A leucine juts from a helix of HPr, the phosphocarrier protein of a Planctomycetota bacterium, and our starting nanobody gathers around it. Every structure and binding outcome here is computed, with no measurement behind it.

The target: MAENSLTRVVTVNNSQGLHARPAHALVNLTSQYDCDIEIIRDGEAVDGKSILAILTLGAEQGIQLTLRATGRDADDALEALEEQFAKGFGENGDEAQEQESQTSG

The starting nanobody: EVQLVESGGGLVQTGGSLRLSCTASGSGLILDSMGWYRQVPGTQYELVAGIVNDGRIYYEDSVKGRFTISRDNAKNTLYLQMNSLKPEDTGMYYCAGVKGRPNHSSWGQGTQVTVSS

Co-folded model of the target and the binder:
Amino acid sequence: MAENSLTRVVTVNNSQGLHARPAHALVNLTSQYDCDIEIIRDGEAVDGKSILAILTLGAEQGIQLTLRATGRDADDALEALEEQFAKGFGENGDEAQEQESQTSG
Amino acid sequence: EVQLVESGGGLVQTGGSLRLSCTASGSGLILDSMGWYRQVPGTQYELVAGIVNDGRIYYEDSVKGRFTISRDNAKNTLYLQMNSLKPEDTGMYYCAGVKGRPNHSSWGQGTQVTVSS
Repeated sequence: MAENSLTRVVTVNNSQGLHARPAHALVNLTSQYDCDIEIIRDGEAVDGKSILAILTLGAEQGIQLTLRATGRDADDALEALEEQFAKGFGENGDEAQEQESQTSG
Repeated sequence: EVQLVESGGGLVQTGGSLRLSCTASGSGLILDSMGWYRQVPGTQYELVAGIVNDGRIYYEDSVKGRFTISRDNAKNTLYLQMNSLKPEDTGMYYCAGVKGRPNHSSWGQGTQVTVSS
């Protein structure tokens, strides 16, 4: 039987990119799901459950990544990851504060 | 296959220093990234510091300013200088590295660091 993968495109919103802190948070999340998770930049995939592999991406703020998940929890994992990428894994940058100011004004 | 062997752990008092070493052997390959993880038994592994082949260096927030990672490619050795140690730094420290896409990970056996109060 063939297993199908699911994909989502996300954007790195962290002002310092996908550095060690958000990479650690990402792996803490991906490790909870029963699926294979890959993070793809420019067609090259890294293991989404390895902090050291994720750091090799060099993903700066504004970079788009493709998330690919295969397995039982794939859809749930991608949904959770998409939310966390949007939130910058709990990090706030100056752009987030300025955006909030602009929208409330 | 790359084999990683850690050394330099031990017992030290709060405020003390230790230097961990991790020597790579086997095929003698340059890894795409290397780093140090730590674990208190019963908890998740935590990446303490990492270095990428292009020279980028990452530290966990709790160790910034106290720990320094470095690599000597001629000796195939990764170092972690740990200063101003605290009891919460106690744990088993593992050297790890990754190579390839999809990545394949290599881990050492671990070296114990115990910081007494």

Numbering is sequential along each chain, not by an antibody scheme. That leucine is the target's Leu52. Substitutions are always in the binder, and each mutant is built from and compared with the best so far, the working design.

Gly35, in the binder's CDR1, grazes the target's Leu52. What would you expect p.Gly35Asn to do to binding, if anything?

Prediction: Probably weaken it greatly. No reliable pose emerges, perhaps because a side chain has no room here.

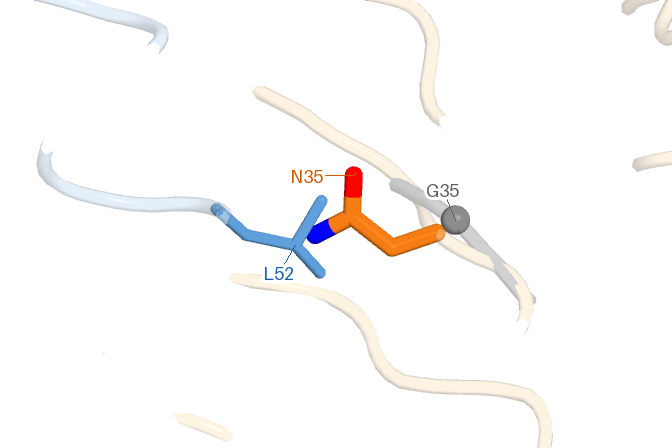
p.Gly35Asn overlaid on the earlier pose near Leu52, with the old residue gray, the new one orange and the target blue. In every panel, a dashed line is a polar contact in that particular model; the text goes by what most predictions agree on, which may be fewer bonds.

The binder's Ser33, also in CDR1, hydrogen-bonds to the backbone of the target's Leu52. Does p.Ser33Ala leave binding intact?

Prediction: Yes, and it improves it. Alanine packs against Leu52, although the binder's Tyr37 loses its hydrogen bond to that residue's backbone. A methyl group may suit this greasy neighbor better than a hydroxyl. The working design takes Ala33.

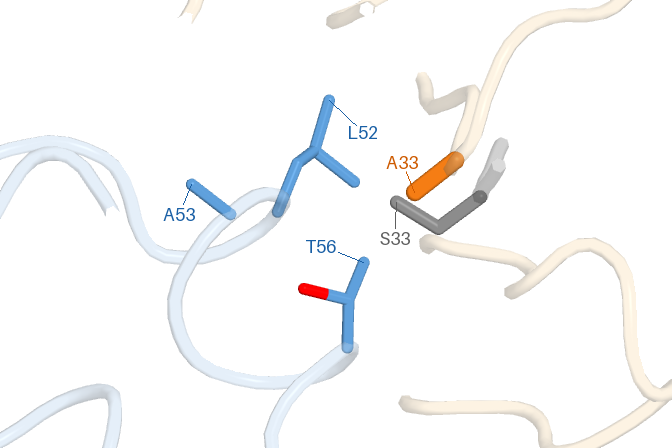
p.Ser33Ala beside the target's Leu52, Ala53 and Thr56.

Tyr58 in CDR2 rests on the target's Ala20 and Leu55, while Ala96 in CDR3 skims its Leu52. Can you say whether p.Tyr58Met with p.Ala96Met raises binding?

Prediction: It doesn't; it lowers it. The pose is uncertain, and neither substitution can be blamed alone.

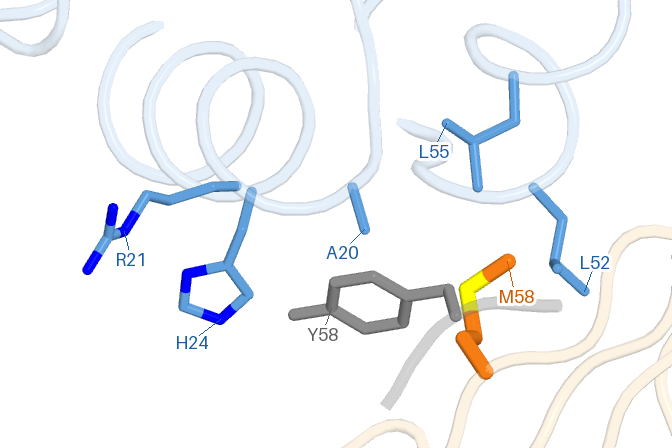
p.Tyr58Met with the target's Ala20, Arg21, His24, Leu52 and Leu55.

Return to the binder's Gly35, at the edge of the target's Leu52. Is this binder improved by p.Gly35Tyr?

Prediction: It appears not; binding worsens sharply. The model finds no convincing pose. An aromatic ring could pack on leucine, but apparently lacks the space.

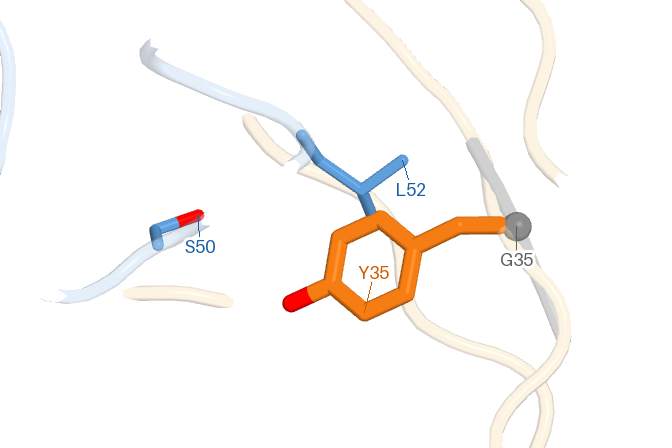
p.Gly35Tyr overlaid on the earlier pose, near the target's Ser50 and Leu52.

The binder's Ala33 lies against the target's Leu52. Up, down, or flat: binding after p.Ala33Leu?

Prediction: Far down. The complex no longer models reliably. Both side chains are nonpolar, so size is the likely trouble.

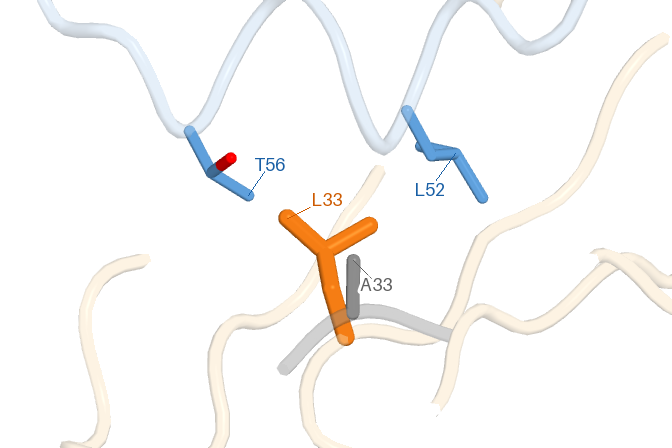
p.Ala33Leu near the target's Leu52 and Thr56.

Val52 in CDR2 contacts the target's Leu55 and Thr56, and the binder's Ala96 just reaches Leu52. Does p.Val52Tyr with p.Ala96Gly hurt binding?

Prediction: Yes, it hurts. Tyrosine may crowd the helix, or glycine may loosen the base of CDR3, but without a dependable pose or separate mutants we cannot tell.

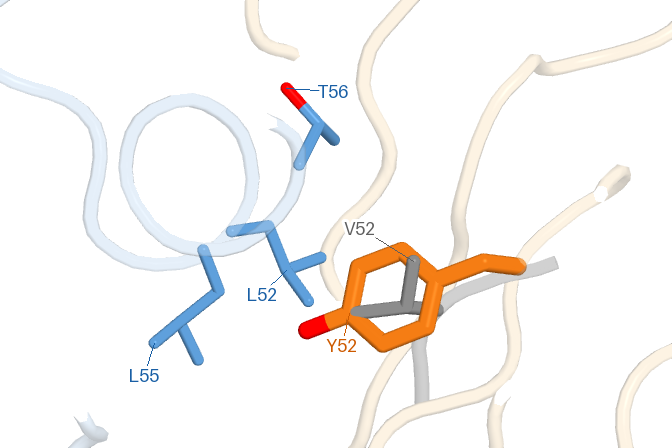
p.Val52Tyr beside the target's Leu52, Leu55 and Thr56.

The binder's Tyr58 sits on the target's Ala20 and Leu55, while Ser105 in CDR3 has no lasting contact. What would you expect from p.Tyr58Asp with p.Ser105Asp?

Prediction: Probably much stronger binding. Asp58 packs on the target's His19, Ala20 and Leu55, Asp105 hydrogen-bonds to its Ser50, and the binder's Tyr37 regains its bond to the Leu52 backbone. A carboxylate is a good partner for a serine hydroxyl, but the credit belongs to the pair. Both join the working design.

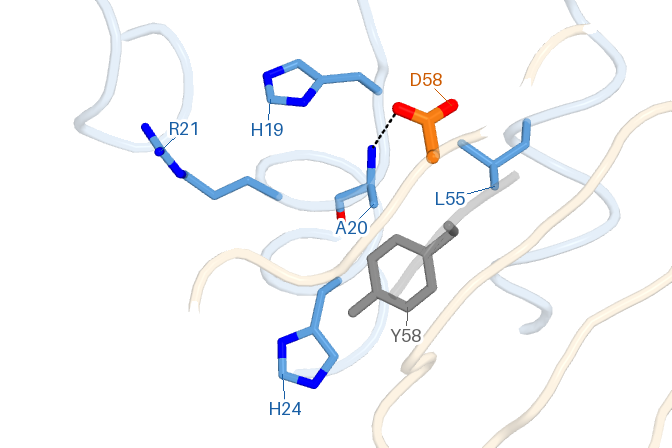
p.Tyr58Asp with the target's His19, Ala20, Arg21, His24 and Leu55.

The binder's Asp58 now touches the target's His19, Ala20 and Leu55. Does p.Asp58Met leave binding intact?

Prediction: No, it impairs binding. Methionine keeps Ala20 and Leu55 but loses His19, and the binder's Val52 slips off Leu55. A longer, nonpolar chain may fit poorly at this partly polar edge.

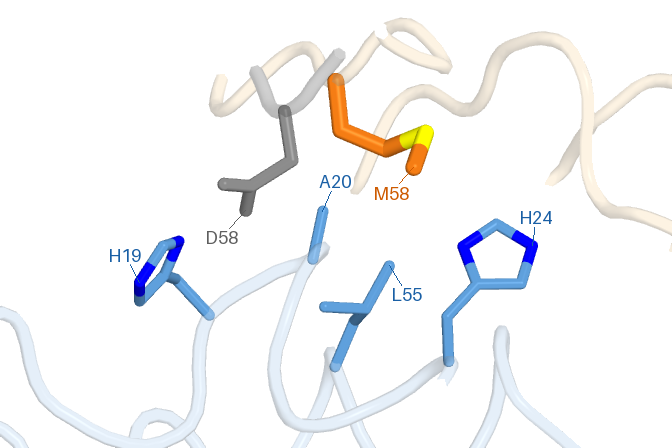
p.Asp58Met near the target's His19, Ala20, His24 and Leu55.

Val98 in CDR3 packs against the target's Leu52 and Ala53. Would you say p.Val98Phe raises binding?

Prediction: It doesn't; it lowers it. The ring adds contact with the target's Thr56. However, the binder's Arg101 loses its packing on Val46 and hydrogen bond to Thr56, and the binder's Asn103 loses its bond to the Asp47 backbone. The bulk seems to displace the rest of the loop.

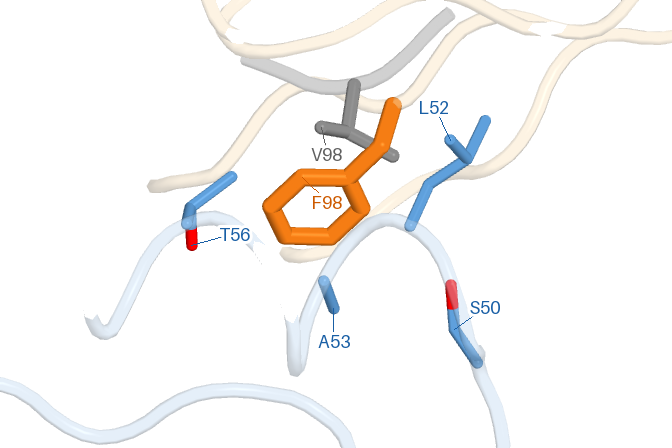
p.Val98Phe among the target's Ser50, Leu52, Ala53 and Thr56.

Consider the binder's Asp58 again, against the target's His19, Ala20 and Leu55. Is this binder improved by p.Asp58Leu?

Prediction: It appears not; binding worsens. Like methionine, leucine touches Ala20 and Leu55 but misses His19, and the binder's Val52 loses Leu55. Nonpolar bulk again looks unhelpful.

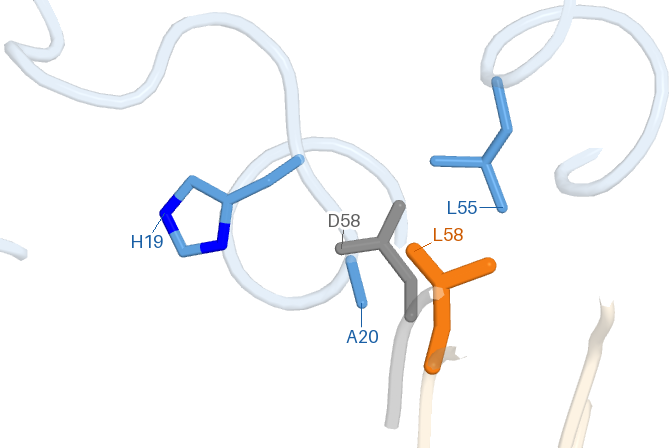
p.Asp58Leu beside the target's His19, Ala20 and Leu55.

Asn103 in CDR3 packs on the target's Asp47 and Ala53 and hydrogen-bonds to the Asp47 backbone. Up, down, or flat: binding after p.Asn103Arg?

Prediction: Up. Arginine forms a salt bridge with the target's Glu44, packs on Val46 and Thr56, and hydrogen-bonds to the side chain and backbone of Thr56. Its own backbone pairs with those of Ala45 and Asp47, along a target strand. The binder's Pro102 settles on Glu38 and Ala45 and its Ala33 gains packing on Leu52, while its Arg101 gives up Val46 and Thr56. Arginine's reach and charge probably let it link the acidic strand to the helix. The working design keeps it.

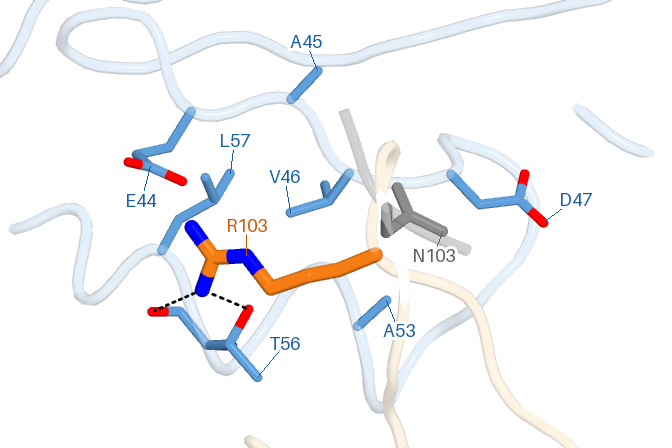
p.Asn103Arg with the target's Glu44, Ala45, Val46, Asp47 and Thr56.

The binder's Gly35 still only brushes the target's Leu52. Does p.Gly35Arg hurt binding?

Prediction: Yes, severely, leaving no trustworthy pose. Amide, aromatic and charged side chains all fare badly here, which points to a lack of space.

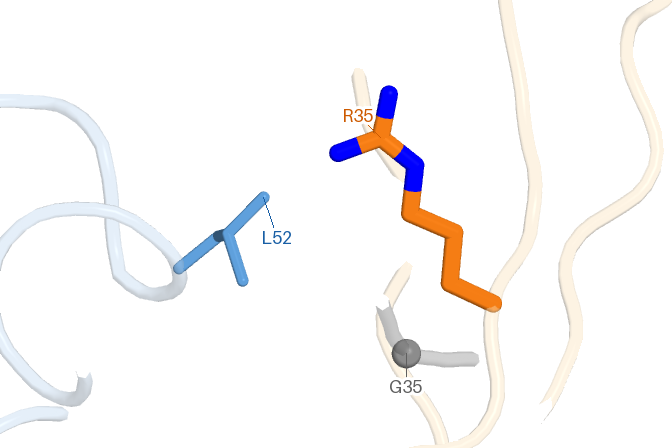
p.Gly35Arg near the target's Leu52.

Pro102 in CDR3 lies on the target's Glu38, Ala45 and Val46. What would you expect p.Pro102Arg to do?

Prediction: Probably weaken binding. Despite the acidic surroundings, the new arginine merely grazes the target's Asp47. The binder's Arg103 loses its Glu44 salt bridge and Ala45 backbone bond, and its Ala33 leaves Leu52. Proline's rigidity may be what holds the loop against the strand.

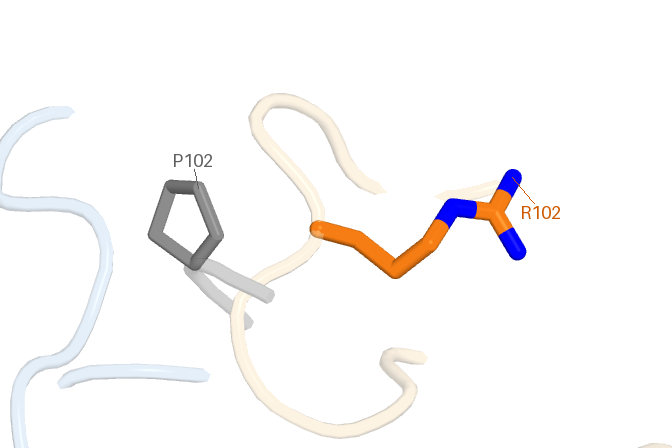
p.Pro102Arg with the old binder overlaid on the new pose, and no target residue near enough to draw.

The binder's Asp58 remains against the target's His19, Ala20 and Leu55. Does p.Asp58Ser leave binding intact?

Prediction: Yes, essentially untouched. Serine makes only faint contact with Ala20 and Leu55, so neither the charge nor the His19 contact seems essential. Being small and polar may suffice. The working design retains Asp58.

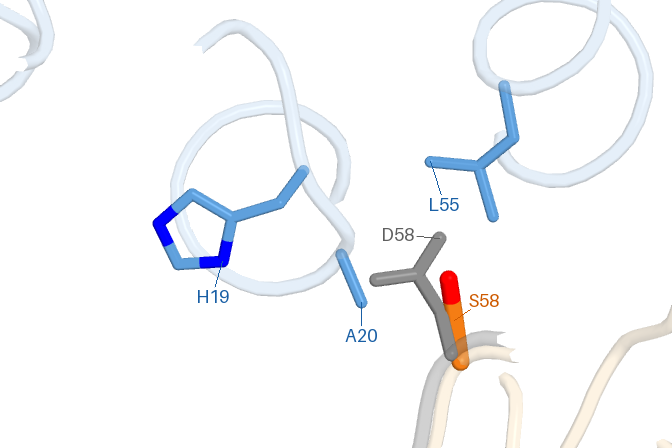
p.Asp58Ser near the target's His19, Ala20 and Leu55.

The binder's Asp105 hydrogen-bonds to the target's Ser50. Can you say whether p.Asp105Ile raises binding?

Prediction: It doesn't; it lowers it greatly. Isoleucine packs on Ser50 and Leu52 but cannot accept the hydrogen bond, and the binder's Asp58 loses Leu55. The polar link seems worth more than the added packing.

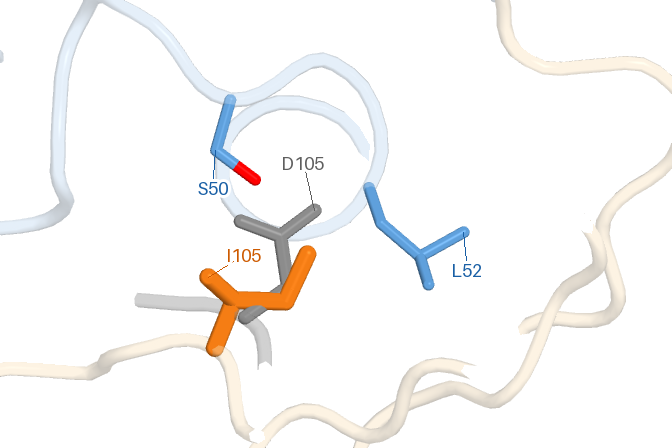
p.Asp105Ile beside the target's Ser50 and Leu52.

Asp32 in CDR1 skims the target's Thr56, and the binder's Pro102 rests on Glu38, Ala45 and Val46. Is this binder improved by p.Asp32Tyr with p.Pro102Asn?

Prediction: It appears not; binding worsens. Tyr32 still only skims Thr56, and Asn102 holds no stable contact. The binder's Arg103 loses its Glu44 salt bridge, Ala45 backbone bond and Val46 packing. This echoes the earlier proline replacement, though the tyrosine may contribute.

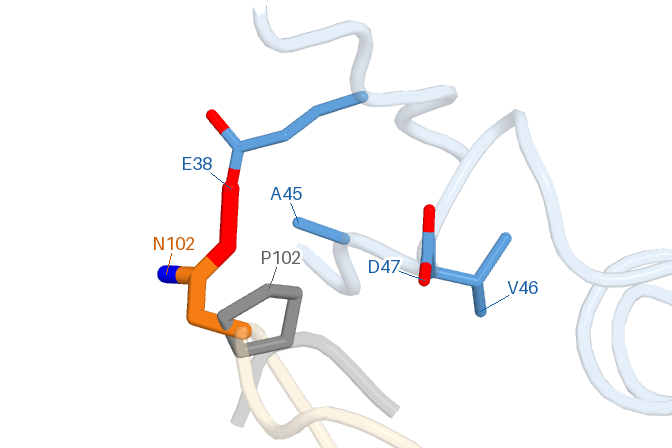
p.Pro102Asn with the target's Glu38, Ala45, Val46 and Asp47.

The binder's Val52 packs on the target's Leu55 and Thr56. Up, down, or flat: binding after p.Val52Ile?

Prediction: Flat. Isoleucine meets the same residues, and its extra carbon apparently adds little. Valine stays.

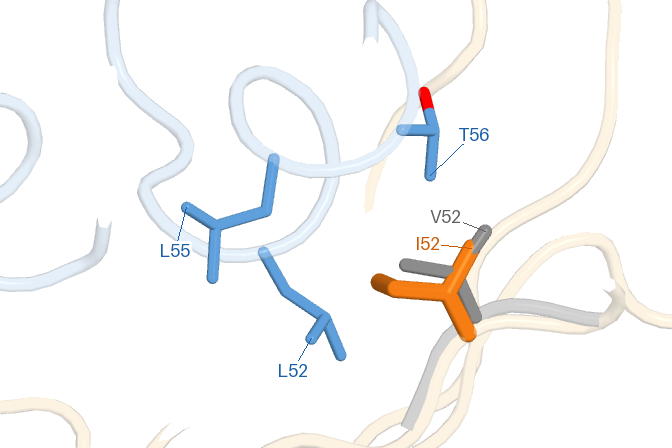
p.Val52Ile near the target's Leu52, Leu55 and Thr56.

The binder's Ala33 nestles against the target's Leu52. Does p.Ala33Phe hurt binding?

Prediction: Yes, badly. As with leucine, no credible pose is found, suggesting that only a small residue fits.

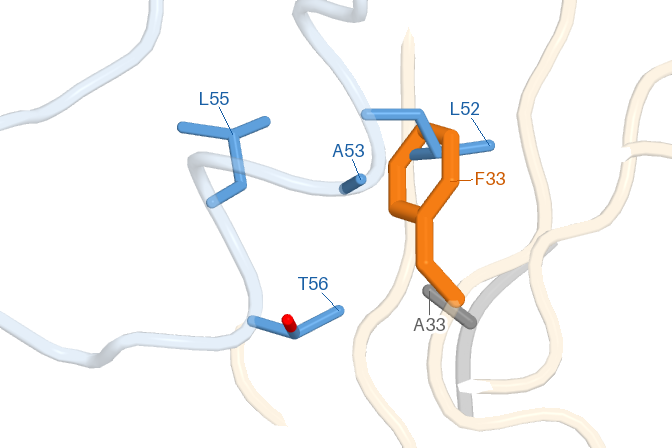
p.Ala33Phe overlaid on the earlier pose, among the target's Leu52, Ala53, Leu55 and Thr56.

Take the binder's Val52 again, on the target's Leu55 and Thr56. What would you expect from p.Val52Gln?

Prediction: Probably no real change in binding. Glutamine packs on the same residues, although the binder's Arg56 loses its hydrogen bond to the Leu55 backbone. The position seems to accept moderate side chains of either polarity. Valine is retained.

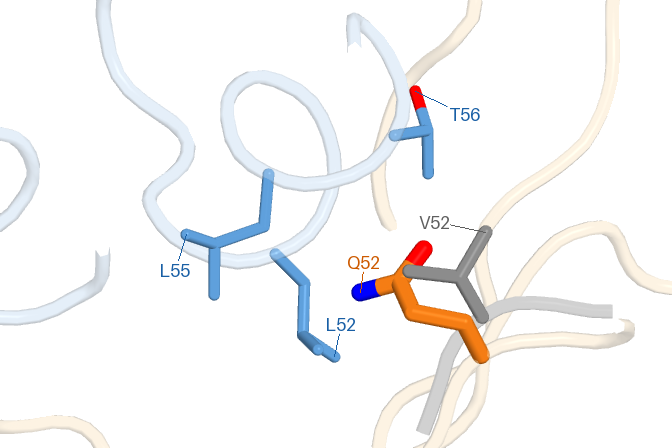
p.Val52Gln beside the target's Leu52, Leu55 and Thr56.

The best design overall carries p.Ser33Ala, p.Tyr58Asp, p.Asn103Arg and p.Ser105Asp. Its interface is modelled with confidence, and it is predicted to bind far better than the start.

Its sequence: EVQLVESGGGLVQTGGSLRLSCTASGSGLILDAMGWYRQVPGTQYELVAGIVNDGRIDYEDSVKGRFTISRDNAKNTLYLQMNSLKPEDTGMYYCAGVKGRPRHDSWGQGTQVTVSS

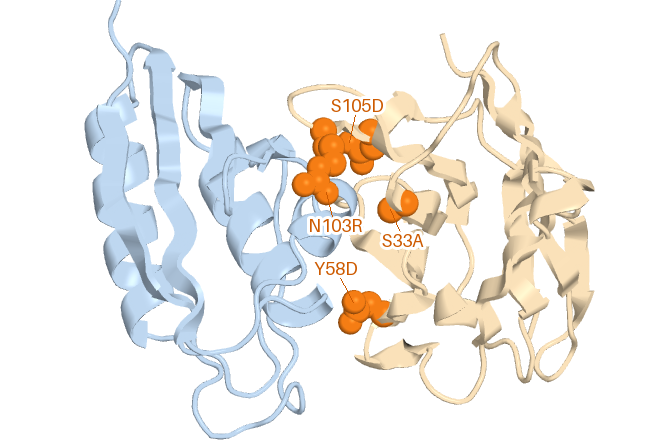
The final complex, with the target pale blue, the binder pale orange and the side chains that differ from the start as orange spheres.

What does this target want? The predictions favor a close fit around its Leu52, with the binder's Ala33 small, Gly35 bare and Val98 compact. The framework residues Tyr37 and Leu47, never varied here, cover the target's Ile51 and Leu52. Beside the target's Leu55, binder position 52 accepts valine, isoleucine or glutamine, and position 58 does best with a small polar residue such as aspartate or serine.

In CDR3, the predictions favor Pro102 against the target's strands, Arg103 spanning its Glu44 and Thr56, and Asp105 accepting a hydrogen bond from its Ser50. They argue against bulk at binder positions 33, 35 and 98, greasy replacements at 58 and 105, and giving up the proline at 102.